# Fitting a minibinder to a basic patch on a GIY-YIG protein

How does a small protein grip a surface crowded with lysine and arginine? These side chains are flexible and well hydrated, so a binder must repay the cost of restraining them and displacing their water. Here they surround a stretch containing proline, glycine and alanine near the end of the target, a GIY-YIG domain-containing protein from unclassified Candidatus Tectomicrobia.

All structures and shifts in binding described here are computed predictions, unconfirmed by measurement.

Target sequence: MNRCTRVTFSGSSGADYQFEVYPLDSIFNDFAAVYMFTKRSEGADGQGRHTAVYIGESEELGARLSEQDVLKSAERYKFNCVCVYREDDEDLRAAAEADLRKRYKPKGNGRAHLLN

Starting minibinder, 94 residues: SAIEELKKTQFQSEEEKLFRHRIAGEVLVRYMRSAGFSEEKVEEAAKLFAKTEDYFLQQDSGEDFVEALRDFLEDFLEEEQQEEVLELFARAVQ

Co-folded model of the target and the binder:
């Protein structure tokens, strides 16, 4: 049962990033990643579609997601997936985050409780 | 109204957006102080609003900018207070 196990998001540059999709209650070790909160819905063709709600990065993903209180935030800001793209290189990780933020302009990046 | 005129703006530069983002932060802080919020809450709002700079730079129009500002204010203020800040902001940038 691998619904929403992987999804590709393209950045403003045209670069493709393959994300692994996880349920909201997932527990993560501390590793470096770009992450997205998305609202997954079923598209007209029966395939899942992801709308980006928030895009961030962290050197320690587990700690960051705990700080954001994902389950409470998901109810407040209406997302249902955590999407993760591992990238250990700080410069590449920052570039990927910026590339994706420019493309998707997620409204959650303007919300105080997610920016903490 | 000042808000409706602001919504009609089509931004021509990042400088316009940066100026408006700075003014919005100053208006928010001044409003919260006058409304009796603690300095701790005022400083928290100011710090978090500063982190929204990149998001506001991505807004292409005054309408999008106003919507983004209203969404941020929703996290700190009641609806009537949100409208007061928006009106103060719109007047300040004219």

Every substitution is in the binder. Each design is built from the running best, initially the starting sequence, and compared with it.

## Y55F/F72P

Binder Y55, on helix 3, lies against target P106, K107, N109 and G110, while binder F72, on helix 4, meets target A112. True or false: this design is predicted to bind less tightly than the running best.

True, by a wide margin, and it is set aside. No reliable binding arrangement emerges. Proline probably disrupts helix 4, though losing the tyrosine hydroxyl may also matter.

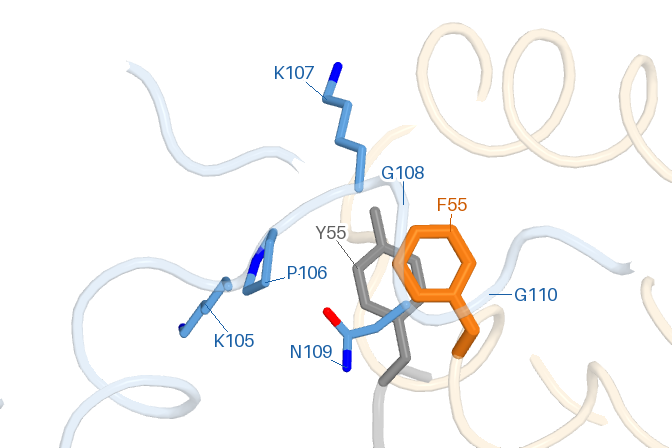
Y55F beside target K105 through G110, with the old side chain gray, the new one orange and target residues blue. Each close-up shows one of several predicted models, with close polar atoms joined by dashes; a bond that most other predictions lack is treated as absent in the text.

## Y55R/D75Y

Binder Y55 covers the target's P106 and its neighbours. Binder D75, on helix 4, forms salt bridges with target R76 and R111 and hydrogen bonds with target Y77 and the A112 backbone. Does Y55R/D75Y favour binding or disfavour it?

It strongly disfavours predicted binding and is dropped. The binder cannot be placed with confidence. Removing a well-connected carboxylate while adding positive charge plausibly suits this basic surface poorly.

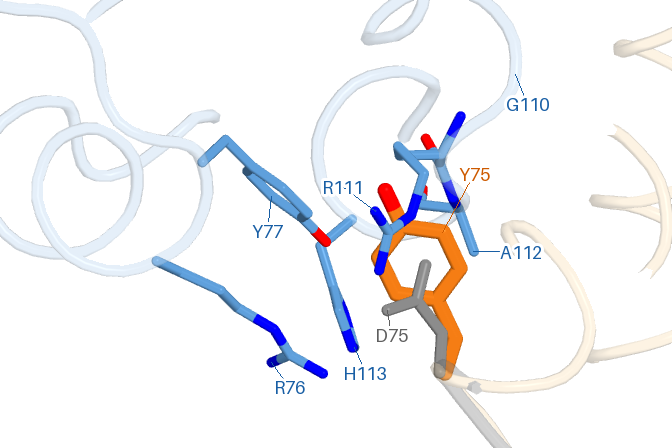
D75Y overlaid on the earlier design's pose, near target R76, Y77, R111 and A112.

## E83N/E87R

Binder E83 and E87 sit on helix 5, without lasting target contact. Can I order E83N/E87R without worrying about losing binding?

Yes, binding is predicted to hold steady, though the running best stays unchanged. Neither new residue engages the target, so the shift in charge is probably too remote to matter.

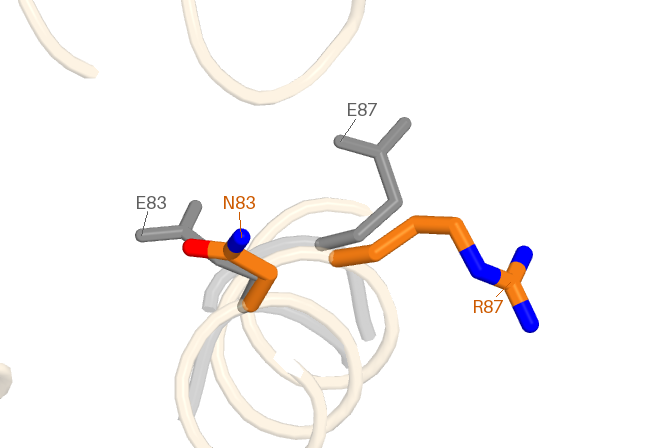
E83N/E87R, with no target residue near enough to draw.

## L48Q/D75N

Binder L48, on helix 3, touches target A112, and binder D75 pairs with target R76 and R111. Is L48Q/D75N likely to strengthen binding?

No, predicted binding weakens greatly, and neither substitution is kept. No dependable complex emerges. Asparagine resembles aspartate in shape but cannot form salt bridges, which may explain the loss, although the polar glutamine could contribute.

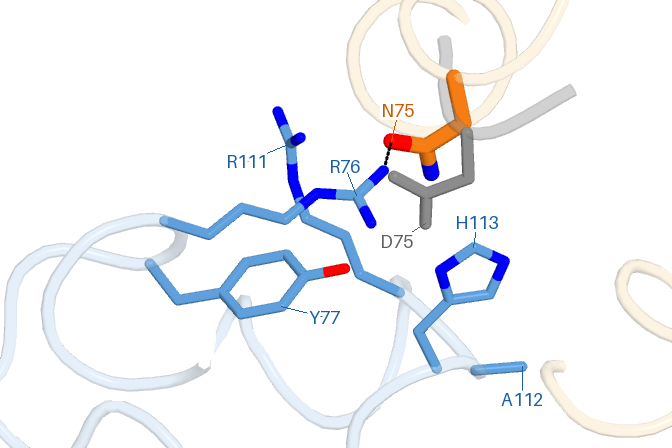
D75N among target R76, Y77, R111, A112 and H113.

## L48D/Q58A

Binder L48 rests on target A112. Farther along helix 3, binder Q58 hydrogen-bonds to the target's R101 backbone and leans on its K105. How does L48D/Q58A rate: helps, hurts or neutral?

It hurts predicted binding and is discarded. Binder D48 still touches target A112, and binder A58 still reaches target K105, but the hydrogen bond disappears. Placing a charge against a methyl group may be costly, as may shrinking the side chain at 58.

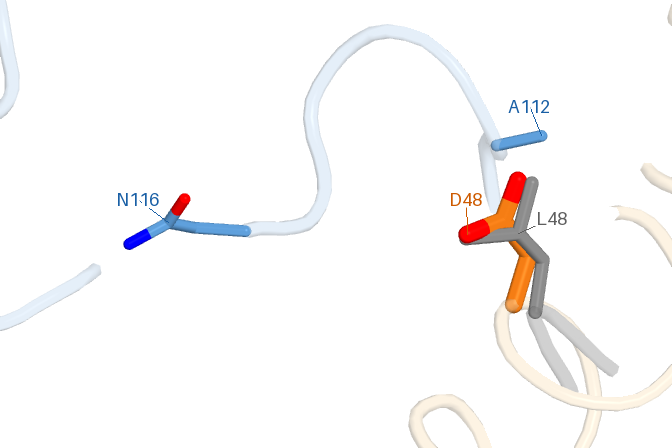
L48D beside target A112 and N116.

## E67K/D71M

On helix 4, binder E67 forms a salt bridge with target K107. Binder D71 lies against target R111 and shares a backbone hydrogen bond with it. True or false: modelled binding is weaker with E67K/D71M.

True, far weaker, so the running best stands. The binder's placement becomes uncertain. Lysine at 67 would turn attraction into repulsion, a likely cause, though a second acid is lost at the same time.

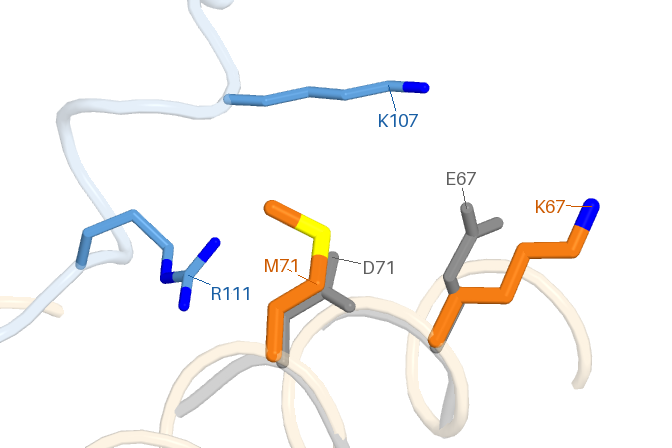
E67K/D71M with target K107 and R111.

## E67D/F72L

Binder E67 pairs with target K107, and the ring of binder F72 covers target A112. Do these two smaller side chains favour binding or disfavour it?

They disfavour it in the prediction and are not retained. Binder L72 still meets target A112, but binder D67 has no lasting partner. Aspartate seems too short to hold the salt bridge, and leucine may fill the ring's space less well.

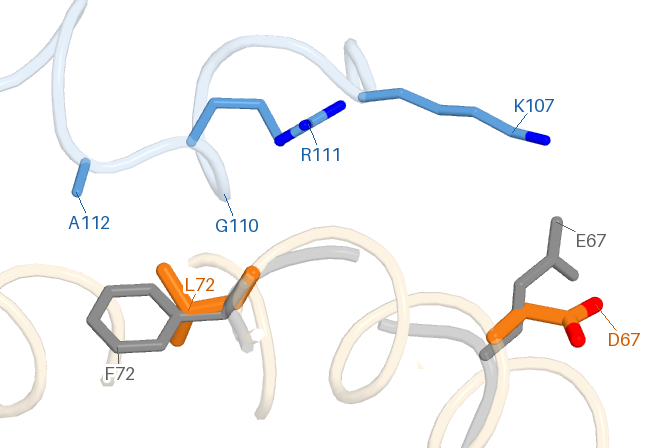
E67D/F72L near target K107, G110, R111 and A112.

## F72M/E74A

Binder F72 contacts target A112, while binder E74, also on helix 4, forms a salt bridge with target R111. Can I order F72M/E74A and expect to keep binding?

No, predicted binding drops sharply, and the design is set aside. Without a trustworthy arrangement, the cause is unclear. Exchanging a rigid ring for a flexible chain and removing an acid could each contribute.

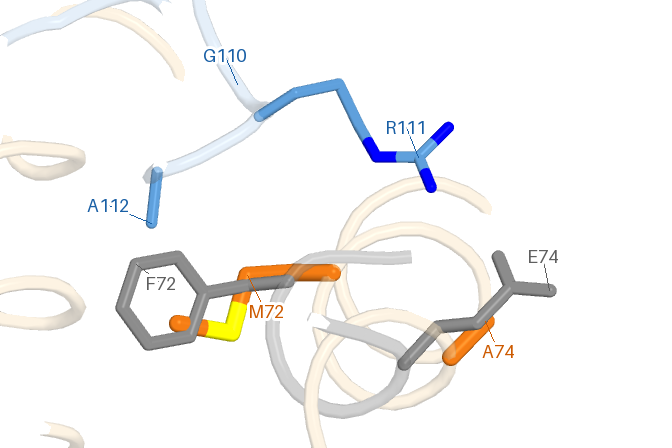
F72M/E74A beside target G110, R111 and A112.

## Y55I/D75Q

Binder Y55 spans target P106, K107, N109 and G110, and binder D75 links target R76, Y77 and R111. Is Y55I/D75Q likely to strengthen binding?

No, it is expected to weaken binding severely and is dropped. No convincing docked position is found. Isoleucine lacks the broad aromatic face and glutamine lacks the charge, so both contact patches may suffer.

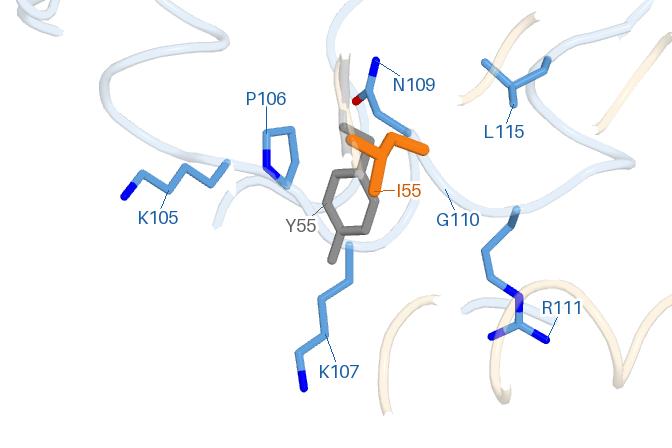
Y55I overlaid on the earlier design's pose, near target P106, K107, N109 and G110.

## Q58L/D71Y

Binder Q58 hydrogen-bonds to the target's R101 backbone and touches its K105, while binder D71 sits against target R111. Rate Q58L/D71Y: helps, hurts or neutral?

Neutral, as predicted, so the running best remains. Binder L58 lies against target R101, K102 and K105, with a backbone hydrogen bond to the last. Binder Y71 keeps the contacts with target R111 and adds packing and a hydrogen bond to target K107. Elsewhere, binder Y55 gains packing against target K105, and binder D75 against target Y77. These gains may simply offset the lost charge and glutamine hydrogen bond.

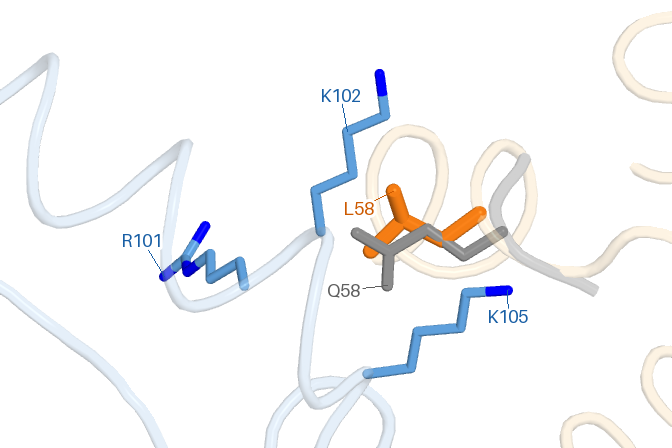
Q58L with target R101, K102 and K105.

## T52S/E74D

Binder T52, on helix 3, presses against target G110, and binder E74 pairs with target R111. Each substitution removes one carbon. True or false: this design is predicted to bind less tightly than the running best.

False; it is predicted to bind more tightly and becomes the running best. Binder S52 only grazes target N109 and L115, binder D74 preserves the salt bridge, and binder D54 gains one with target R101. Smaller side chains may let the helices settle more comfortably, but neither substitution can be credited alone.

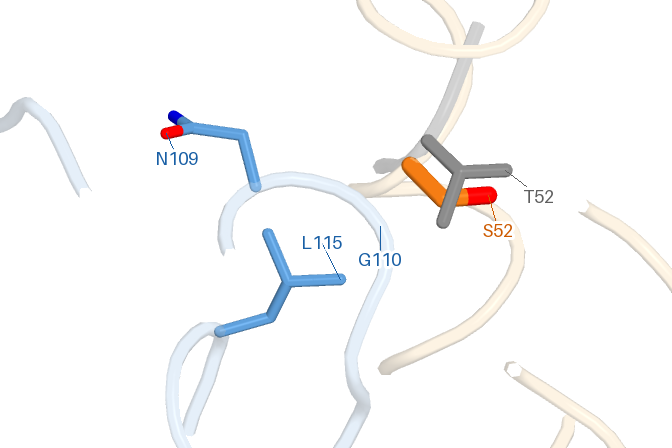
T52S near target N109, G110 and L115.

## Y55A/F72H

In the running best, binder Y55 rests on target K107, N109 and G110, and binder F72 on target A112. Does Y55A/F72H favour binding or disfavour it?

It heavily disfavours modelled binding and is discarded. The complex has no well-defined arrangement. Alanine removes a large packing surface and histidine makes a nonpolar contact more polar, probably undermining the middle of the interface.

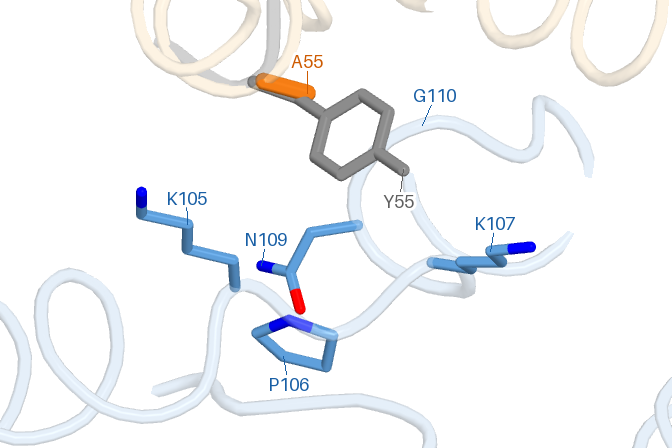
Y55A overlaid on the earlier design's pose, beside target K105, P106, K107, N109 and G110.

## L6A/Q58M

Binder L6, on helix 1, has no persistent target contact, whereas binder Q58 meets target K105 and the R101 backbone. Can I order L6A/Q58M without worrying about losing binding?

Yes, binding is expected to improve, and both substitutions join the running best. Binder M58 lies along target R101 and K105, with a backbone hydrogen bond to the latter. Binder A6 stays out of contact, and binder D54 loses its salt bridge to target R101. Methionine may suit the hydrocarbon stems of these basic residues, though an indirect effect of L6A cannot be excluded.

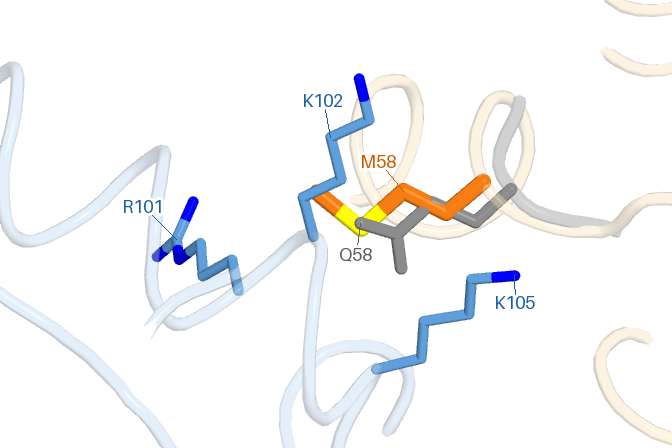
Q58M with target R101, K102 and K105.

## D54L/Y55E

On helix 3, binder D54 just brushes target R101, while binder Y55 covers target P106, K107, N109 and G110. Is D54L/Y55E likely to strengthen binding?

No, computed binding is much weaker, and the running best is unchanged. The binder docks differently: its L54 meets target F37, D69 and V70, while its E55 forms a salt bridge with target R76 and a hydrogen bond with target Y77. Losing the ring probably destabilises the original arrangement, and the new contacts do not appear to compensate.

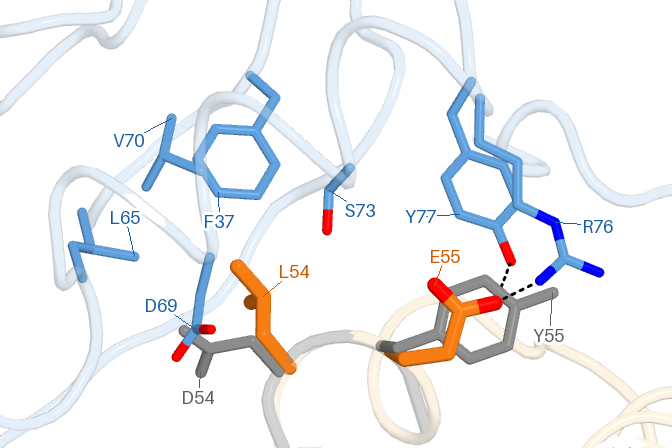
D54L/Y55E with the earlier binder superimposed, near target F37, D69, V70, R76 and Y77.

## S52R/D75N

Binder S52 lightly touches target L115, and binder D75 bridges target R76 and R111. Does S52R/D75N help, hurt or leave binding alone?

It hurts greatly in the prediction and is dropped. No credible bound position emerges. As with the other replacements of binder D75, lost charge is a likely cause, although a bulky, positive arginine at 52 could also interfere.

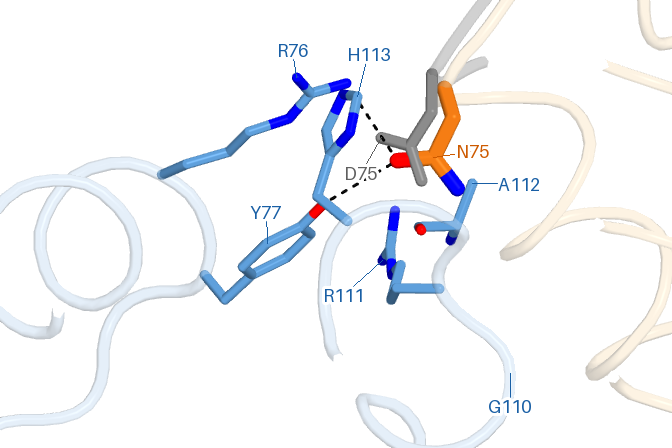
D75N beside target R76, Y77 and G110 through H113.

## F56Y/F76I

Binder F56, on helix 3, has no sustained target contact, and binder F76, on helix 4, touches target A112. True or false: F56Y/F76I loosens predicted binding.

False; predicted binding tightens, and this design becomes the running best. Binder Y56 still lacks a steady partner, and binder I76 only skims target A112. However, binder L48 now reaches target N116, and binder D75 gains a backbone hydrogen bond with target H113. The substituted residues' own contacts do not explain the gain, which may reflect subtle repacking.

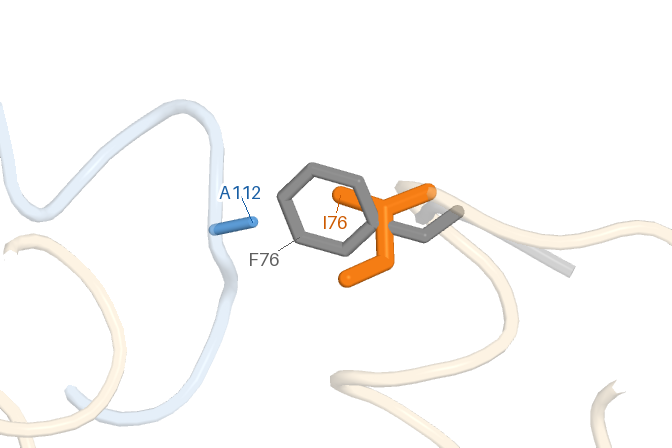
F76I next to target A112.

## L6A/T52S/F56Y/Q58M/E74D/F76I

The best design overall carries these six substitutions. It is predicted to bind far better than the start, through a confidently modelled interface.

Final sequence: SAIEEAKKTQFQSEEEKLFRHRIAGEVLVRYMRSAGFSEEKVEEAAKLFAKSEDYYLMQDSGEDFVEALRDFLDDILEEEQQEEVLELFARAVQ

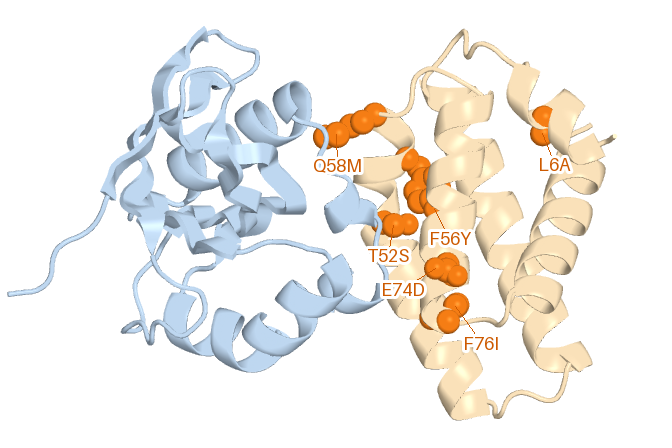
The whole final complex, with the target pale blue, the binder pale orange and side chains that differ from the start as orange spheres.

## What this target wants from a binder

The predictions favour acids placed precisely around a patch of aromatic and nonpolar packing on binder helices 3 and 4. Since substitutions come in pairs, the needs of single positions are inferences.

Aspartate is favoured at binder position 75, where it engages target R76, Y77, R111 and nearby backbone. Glutamate at 67 reaches target K107, and the better designs keep an acid at 74. Binder D60, in a loop, pairs with target K105 but is never varied.

For packing, the predictions favour binder Y55 over target K107, N109 and G110, binder F72 and L48 against target A112 and L115, and binder M58 along target R101, K102 and K105. A small residue suits binder position 52, and Y56 with I76 is a favourable binder pair. Position 71 appears to tolerate tyrosine, while 83 and 87 accept changes in charge.

The changes to avoid, by these predictions, are neutralising binder position 75, shortening or reversing the acid at 67, replacing the aromatic residues at 55 or 72, and putting polar groups at 48.